# Side-chain replacements in a minibinder for a Streptomyces protein

Our target is the PEP-utilising enzyme C-terminal domain-containing protein from Streptomyces sp. ISL-100.

Target sequence: MSLPFINDERELDQVFDALAVEHPDAWGVFVETPAAVDRLPQMLGRGISAVNVGTKDLVQFILAADRLNRDAAHFYDTQHASVLGALERVVRTGSAHGVRAKVFSLAQDLDCYRAVLPADTEYMICAHELTQCTDDSPPEEP

Starting binder: PRRLSDDEVFLILARLASINGLVPKEFVYDPDDDTYILYAYKPDSSDDDRIRIVFRREDNDDFFIVKIFN

Structure prediction before any mutation:
């Protein structure tokens, strides 16, 4: 079970306390904010076993972009250097704690991301993105 | 969400290759792991090394796990 929009270990502790969690290793997080990127080591120190990068939301927070607002959508850049740096930090931090991060990615970003991320990185690709032929809408993340 | 046919998975792999500027060379299915492998190359590369796109189904076929190797 992976928790969305957890910013740091204090929020993680609050959720675990509220749910009376006894086995943190049955849980994971989505890293979707710059704060979560920075605090990931501390969250991993709580014994979670899964790290997922909510890349669409992370891009929006890094770049102050809004992919659902056409007036602000041109700021949305999944291949920006600051996004690539954040993805690399999450993957490396996960590996240092024995956790293989799963990077949610658009199909079009794979060439760019694989150039900076380890070769064994796992990318999560939405099936609807690849099976839709007539719709240019961005794919949804969990 | 429904389980994709092998033909639909092959189409997805071909689209992934095209989106990333790769030319498909060979498709292999491993039934033991339910794993699909596309060997491809970049058309402007002098390298003979194959690029290997490994595709695994997730539960429900909502997402796919993809790995790419040189």
């Amino acid at each position: 079970m992976s928790l969305p929009f957890i910013n740091d270990e204090r929020e993680l502790d609050q959720v675990f306390d509220a749910l009376a969690v006894e086995h943190p290793d049955a849980w994971g997080v989505f890293v979707e904010t710059p704060a979560a990127v920075d605090r990931l080591p501390q969250m991993l120190g709580r014994g979670i076993s899964a790290v997922n990068v909510g890349t669409k939301d992370l891009v929006q927070f890094i770049l102050a972009a809004d992919r659902l607002n056409r007036d602000a959508a041109h700021f949305y850049d999944t291949q920006h250097a600051s996004v690539l740096g954040a993805l690399e930090r999450v993957v490396r931090t996960g590996s240092a704690h024995g956790v293989r991060a799963k990077v949610f990615s658009l199909a079009q970003d794979l060439d760019c991301y694989r150039a900076v991320l380890p070769a064994d990185t796992e990318y999560m690709i939405c099936a609807h993105e690849l099976t839709q032929c007539t719709d240019d809408s961005p794919p949804e993340e969990p | 969400p429904r389980r994709l046919s092998d033909d639909e998975v092959f189409l997805i792999l071909a689209r992934l290759a095209s989106i990333n500027g790769l030319v498909p060379k060979e498709f292999v299915y491993d039934p033991d792991d339910d794993t699909y492998i596309l060997y491809a190359y970049k058309p402007d590369s002098s390298d003979d090394d194959r690029i290997r796109i490994v595709f695994r189904r997730e539960d429900n076929d909502d997402f796919f796990i993809v790995k790419i190797f040189n």

Every structure and every effect on binding that we discuss is a computer prediction, not a measurement.

## Val66Ser

We begin on the binder's fourth strand with Val66Ser. The valine pairs through its backbone with the target's Tyr123 and rests its side chain on the target's Ile125. This mutant scores below the starting design, which remains our incumbent, the best design so far. It yields no reliable binding geometry. Serine is smaller, polar and a poorer strand former, so it probably supports this pairing less well.

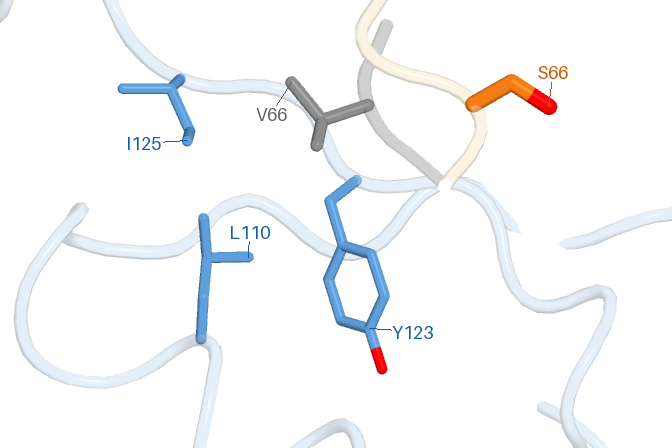
Val66Ser near the target's Leu110, Tyr123 and Ile125, with the old side chain gray, the new one orange and target residues blue. Dashes in these pictures mark polar contacts in a single prediction; a bond that most other predictions lack is treated as absent in the text.

## Arg15Asn, Phe63Met and Phe64Val

Now we combine Arg15Asn, Phe63Met and Phe64Val. Arg15, in the first helix, hydrogen-bonds to the backbone of the target's Leu130. On the fourth strand, Phe63 covers the target's Phe104, Met124, Ile125 and Cys126, while Phe64 pairs with Ile125 and touches Ala127. The combination is disfavored by the calculation. Its placement is uncertain, and we cannot divide the blame among the replacements.

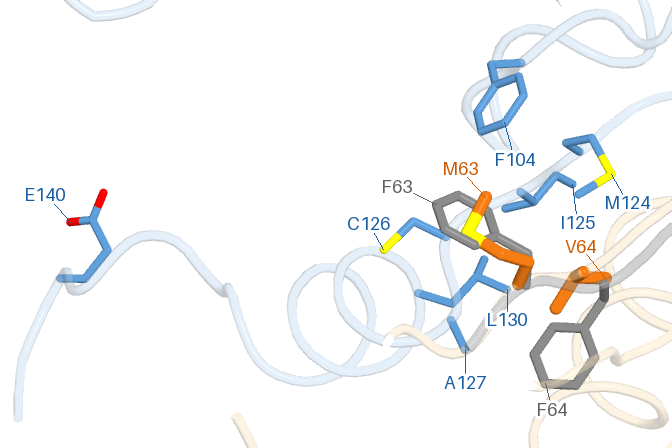
Phe63Met and Phe64Val beside the target's Phe104, Met124, Ile125 and Ala127.

## Phe64Tyr

Phe64Tyr adds just a hydroxyl to the ring that touches the target's Ala127. The replacement is predicted to be harmful. With no dependable model of the complex, we can only suggest that the polar tip fits poorly in nonpolar surroundings.

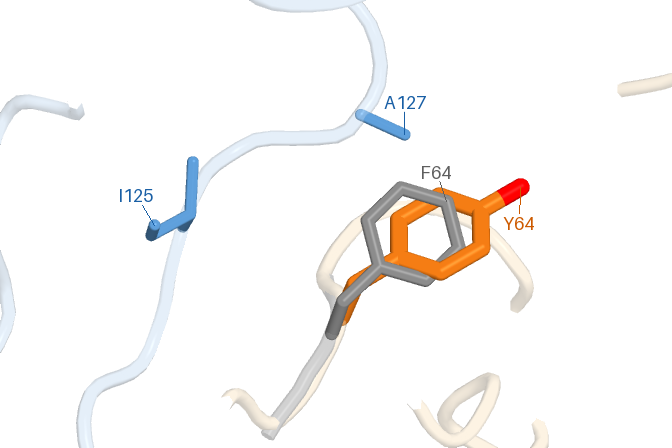
Phe64Tyr with the target's Ile125 and Ala127.

## Pro1Ser

Pro1Ser changes the binder's first residue, which has no lasting contact with the target. The mutant is superior by the score and becomes the incumbent. Serine makes no steady contact either, so the interface does not explain the gain.

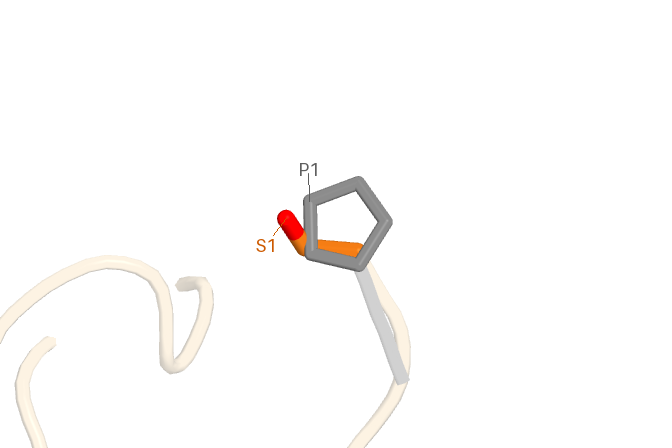
Pro1Ser, with no target residue close enough to draw.

## Ile12Thr, Leu16Phe and Phe63Met

Next come Ile12Thr, Leu16Phe and Phe63Met together. From the helix, Ile12 meets the target's Leu130 and Thr131, and Leu16 meets Ala107 and Leu110; Phe63 lies over the patch around Phe104. This mutant scores far below the incumbent and cannot be placed with confidence. Added polarity at 12 or added bulk at 16 could upset the helix's fit, but neither is tested alone.

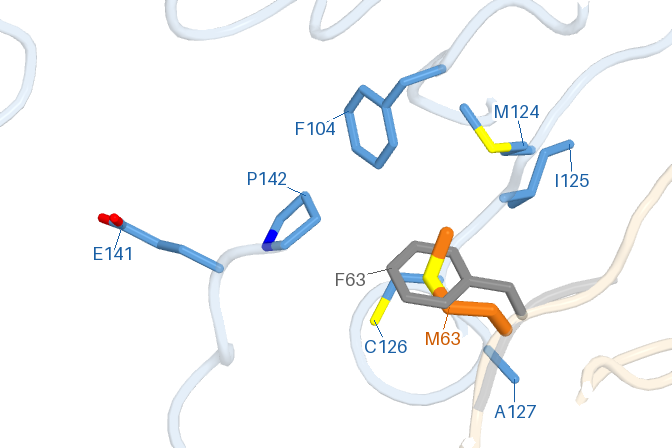
Phe63Met near the target's Phe104, Met124, Ile125 and Cys126.

## Arg15Tyr, Phe64Trp and Ile68Asp

Consider Arg15Tyr, Phe64Trp and Ile68Asp. The arginine bonds to the target's Leu130 backbone, the phenylalanine lies by Ile125 and Ala127, and Ile68, farther along the strand, leans on Leu110 and Arg114. The calculation strongly disfavors the set and offers no trustworthy complex. Putting a charge against the target's leucine may be costly, though either new ring could also be responsible.

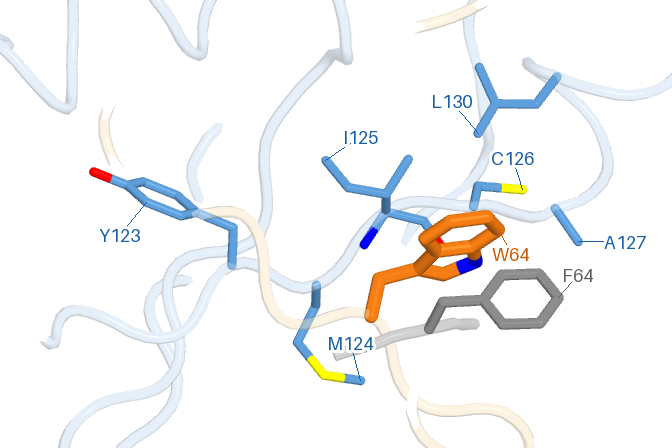
Phe64Trp, laid onto the earlier design's pose, near the target's Ile125, Ala127 and Leu130.

## Ile19Leu

Ile19Leu swaps isomers where the helix touches the target's Ala107 and Gln108. By the score, the mutant is inferior, and its position on the target is unresolved. Since size and hydrophobicity hardly change, the location of the side chain's branch may matter here.

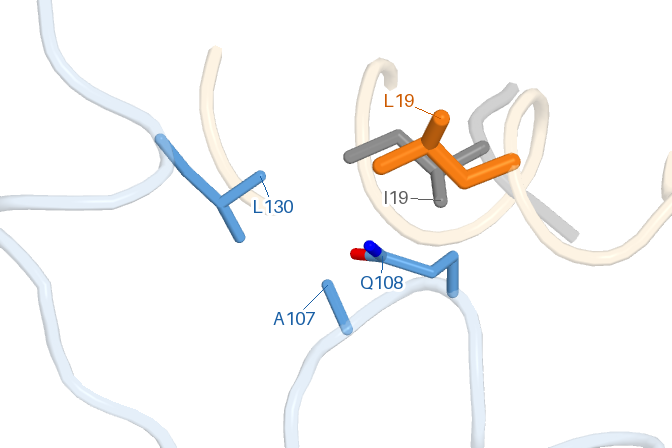
Ile19Leu beside the target's Ala107, Gln108 and Leu130.

## Asp61Pro

With Asp61Pro we move to the loop before the fourth strand, where the aspartate only grazes the target's Ala127. The replacement is predicted to be very helpful, and we carry it forward.

Proline also just brushes Ala127, but the neighboring binder residue, Asp62, gains a hydrogen bond to the target's His128. Proline restricts the backbone, so it may hold the loop in a shape suited to strand pairing. Notice how little direct contact a useful residue can have.

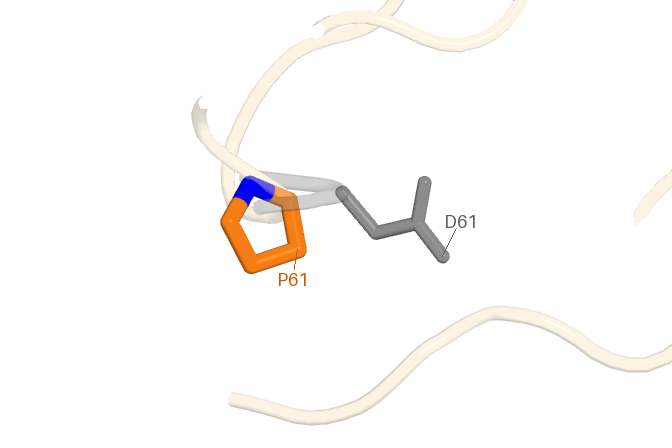
Asp61Pro, with no target residue near enough to be shown.

## Phe64Glu

In this incumbent, Phe64 keeps its backbone bond to the target's Ile125, and its ring contacts Ile125, Ala127 and Leu130. We try Phe64Glu. It scores far below the incumbent, with no credible bound arrangement. A carboxylate among these nonpolar groups would probably lose water without finding a charged partner.

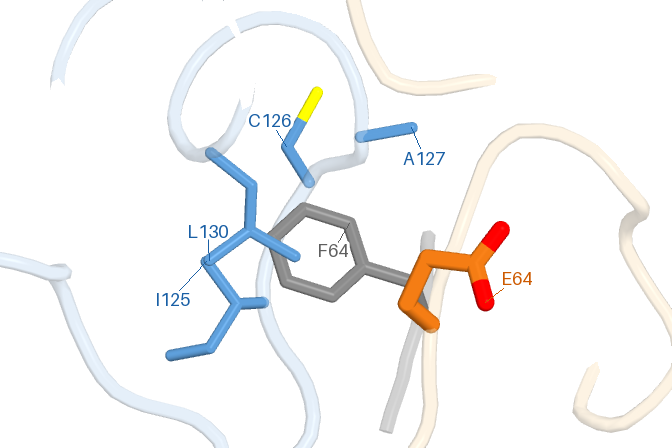
Phe64Glu among the target's Ile125, Cys126, Ala127 and Leu130.

## Phe64Ala

Phe64Ala trims that same ring, lying on the target's Ile125, Ala127 and Leu130, to a methyl group. This is strongly disfavored by the calculation. The complex is poorly defined, plausibly because alanine leaves the patch uncovered.

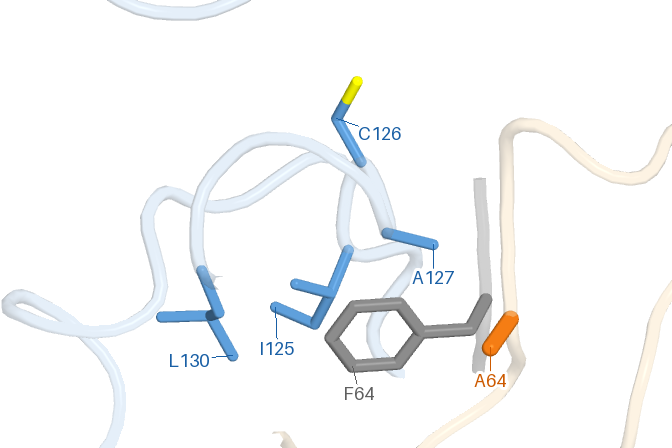
Phe64Ala facing the target's Ile125, Ala127 and Leu130.

## Phe64Met

Phe64Met offers the target's Ile125, Ala127 and Leu130 a flexible, nonpolar chain in place of the ring. The mutant is far inferior by the score and lacks a reliable placement. Hydrophobicity alone is evidently insufficient; shape in this particular setting seems to count too.

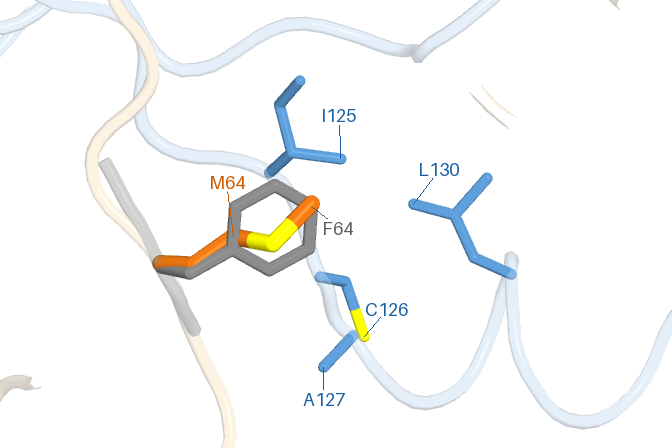
Phe64Met next to the target's Ile125, Ala127 and Leu130.

## Arg15Phe

Back on the helix, Arg15Phe replaces an arginine that bonds to the target's Leu130 backbone and now also touches Thr134. The replacement is predicted to be very harmful.

The ring lies against Leu130 but cannot donate that hydrogen bond. Along the helix, Ile12 loses the target's Thr131, Ile19 loses Gln108, and Asn20 loses its bond to the Ala107 backbone. We may infer that arginine helps seat the whole helix.

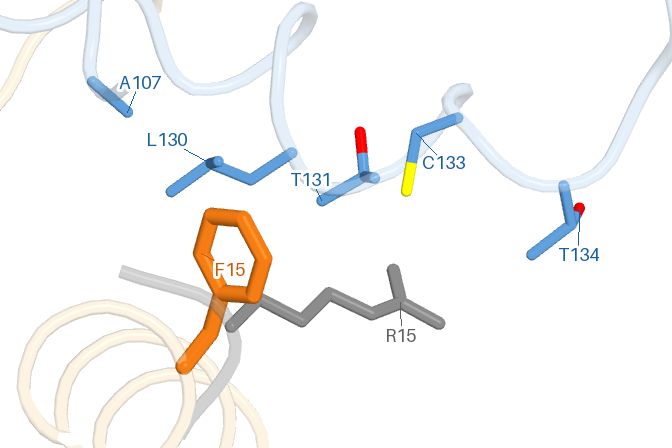
Arg15Phe near the target's Leu130, Thr131 and Thr134.

## Ile65Leu

Ile65Leu alters a strand residue that touches the target's Lys102, Glu122 and Met124. The mutant scores below the incumbent. Leucine keeps those partners, but the binder's Arg56 loses a salt bridge to the target's Glu122, and Asp62 loses its bond to His128. The binder's Lys42 also moves away from the like-charged target Arg114, apparently without compensating. The different branching may nudge nearby residues out of position.

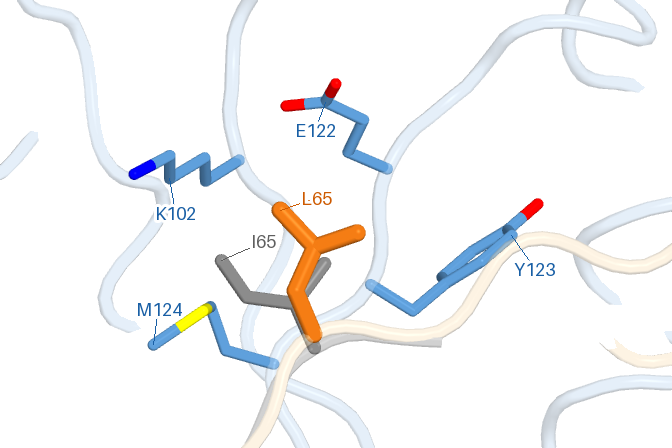
Ile65Leu with the target's Lys102, Glu122 and Met124.

## Glu58Arg

Glu58Arg reverses the charge of a loop residue that forms a salt bridge with the target's Lys102 and touches Met124. The calculation disfavors it heavily, and no convincing complex emerges. The likely reason is that attraction to the lysine becomes repulsion.

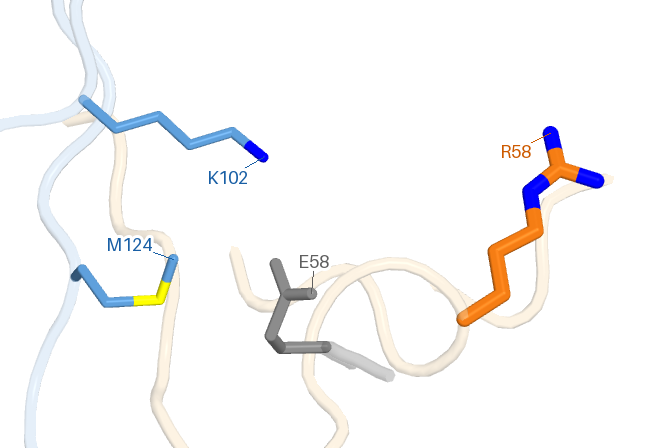
Glu58Arg, laid onto the earlier design's pose, beside the target's Lys102 and Met124.

## Leu16Gly

Leu16Gly removes the helix side chain that now lies against the target's Leu110 and Leu130. By the score, this mutant is far inferior, and its binding mode is uncertain. Glycine probably both empties a hydrophobic site and destabilizes the helix.

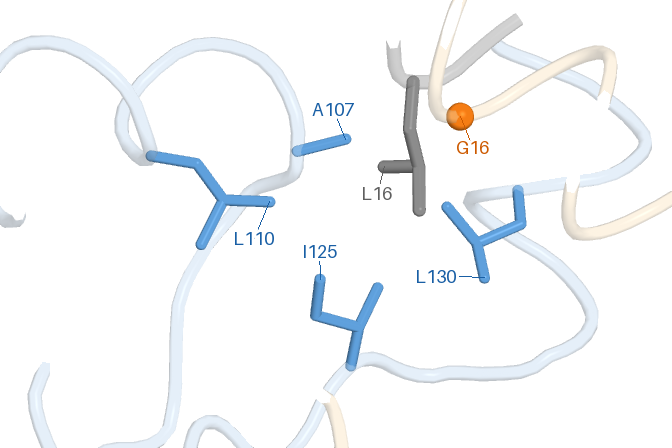
Leu16Gly near the target's Ala107, Leu110, Ile125 and Leu130.

## Phe63Met

Here we take Phe63Met on its own, replacing the ring over the target's Phe104, Met124, Ile125 and Cys126. It is favored by the calculation and joins the incumbent.

Methionine keeps all those partners. Farther down the strand, Lys67 gains contact with the target's Asp120, and Ile68 with Tyr123. Perhaps the flexible side chain lets the strand settle more closely. Both losing combinations that contained this replacement were therefore poor guides to its effect here.

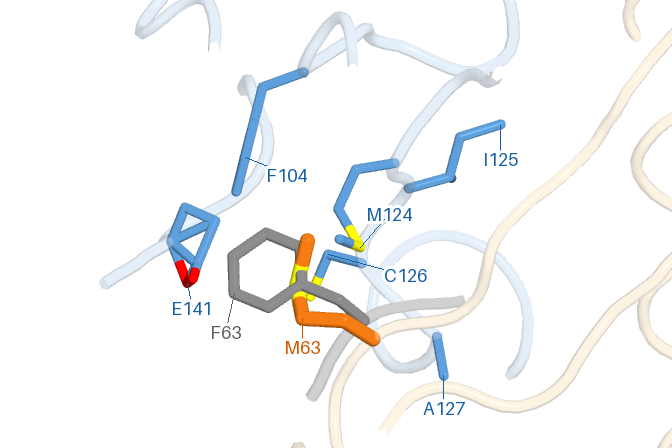
Phe63Met against the target's Phe104, Met124, Ile125 and Cys126.

## Phe64Val

Beside the new methionine we try Phe64Val, again replacing the ring on the target's Ile125, Ala127 and Leu130. The mutant scores far below the incumbent and has no well-defined position. Valine suits strands, but with the surrounding residues unchanged, it may leave too much space unfilled.

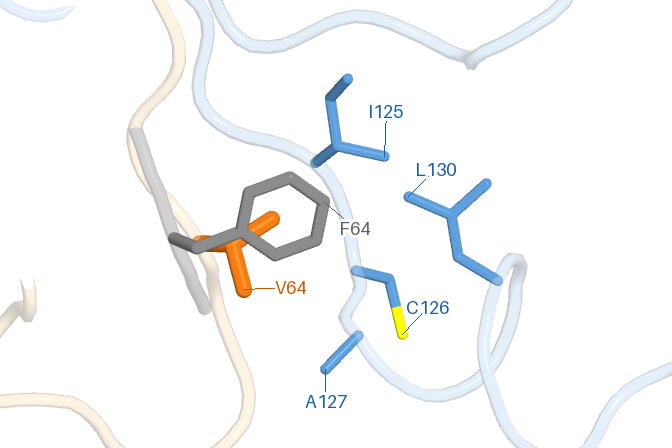
Phe64Val by the target's Ile125, Ala127 and Leu130.

## Asp7Glu

Asp7Glu lengthens a residue in the first helix that makes no steady target contact. It is predicted to be very harmful. Glutamate finds no lasting partner either. The binder's Arg56 loses its salt bridge to the target's Glu122, while Arg15 regains a bond to the Leu130 backbone and Leu16 regains Ala107. These mixed shifts do not explain so large a drop.

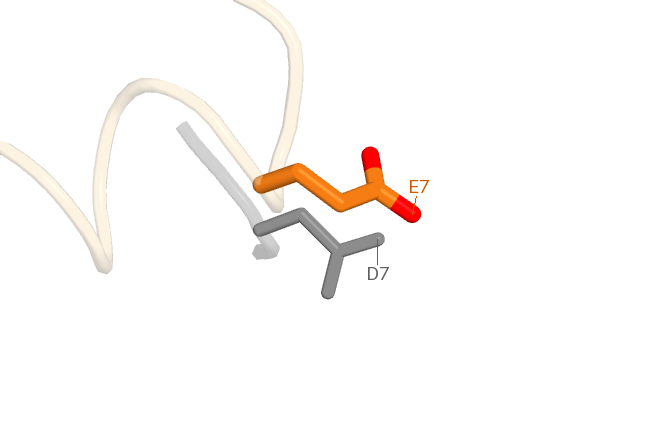
Asp7Glu, with no target residue within drawing range.

## Ile12Met, Phe64Val and Ile65Ala

Now we combine Ile12Met, Phe64Val and Ile65Ala. Ile12 touches the target's Leu130 and Thr131; Phe64 covers Ile125, Ala127 and Leu130; and Ile65 meets Lys102, Glu122 and Met124. The combination is superior by the score and becomes the incumbent.

Met12 keeps the isoleucine's partners. Val64 retains the backbone bond to the target's Ile125 and touches Ala127 and Leu130, while Ala65 keeps Glu122 and Met124 but no longer reaches Lys102. Elsewhere, the binder's Leu16 gains Ala107, Lys67 loses Glu122, and Arg56 comes near the like-charged Lys102.

Remember that Phe64Val alone was strongly disfavored on this same incumbent. One or both companions must change its effect or outweigh it, perhaps by repacking the helix and strand, but we cannot credit either individually.

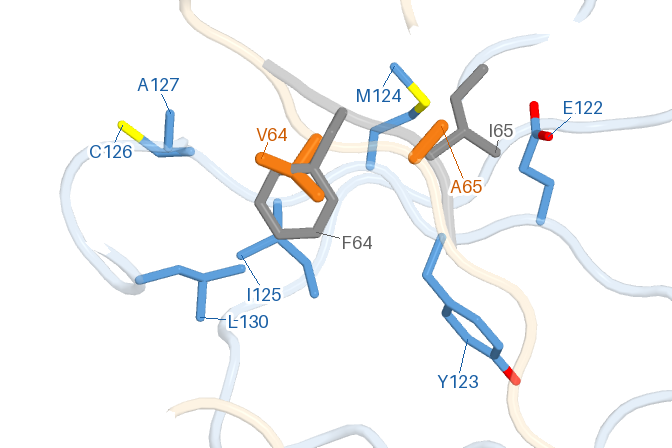
Phe64Val and Ile65Ala along the target's Glu122, Met124, Ile125, Ala127 and Leu130.

## The resulting design

This mutant is our overall best. It carries Pro1Ser, Ile12Met, Asp61Pro, Phe63Met, Phe64Val and Ile65Ala, scores far above the start, and has a confidently predicted interface.

Final binder: SRRLSDDEVFLMLARLASINGLVPKEFVYDPDDDTYILYAYKPDSSDDDRIRIVFRREDNPDMVAVKIFN

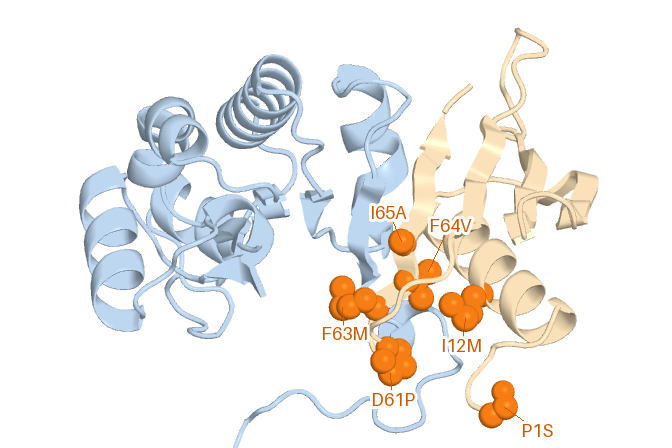
The whole final complex, with the target pale blue, the binder pale orange and side chains that differ from the start as orange spheres.

## What this target wants

The predictions favor a binder that pairs a strand with the target, through backbone bonds from binder positions 62, 64 and 66 to the target's Ala127, Ile125 and Tyr123. Proline at 61 is preferred on the approach. Along the strand, they favor methionine over phenylalanine at 63 and valine over serine at 66, while Ile68 supplies nonpolar contact with the target's Leu110 and Tyr123. Position 64 appears to need a nonpolar side chain matched to its surroundings: phenylalanine beats every single replacement tried, and valine succeeds only together with Met12 and Ala65.

On the helix, the favored design presents nonpolar residues at 12, 16 and 19 to the target's Ala107, Leu110 and Leu130, with Arg15 and Asn20 bonding to the target's backbone. Around the edge, the binder's Lys42 and Arg56 form salt bridges with the target's Asp111 and Glu122.

The predictions argue against charge at 64, a positive residue at 58 near the target's Lys102, glycine at 16 and phenylalanine at 15. They also disfavor some conservative replacements, namely leucine at 19 or 65 and glutamate at 7, so even a small change deserves checking in the design that will carry it.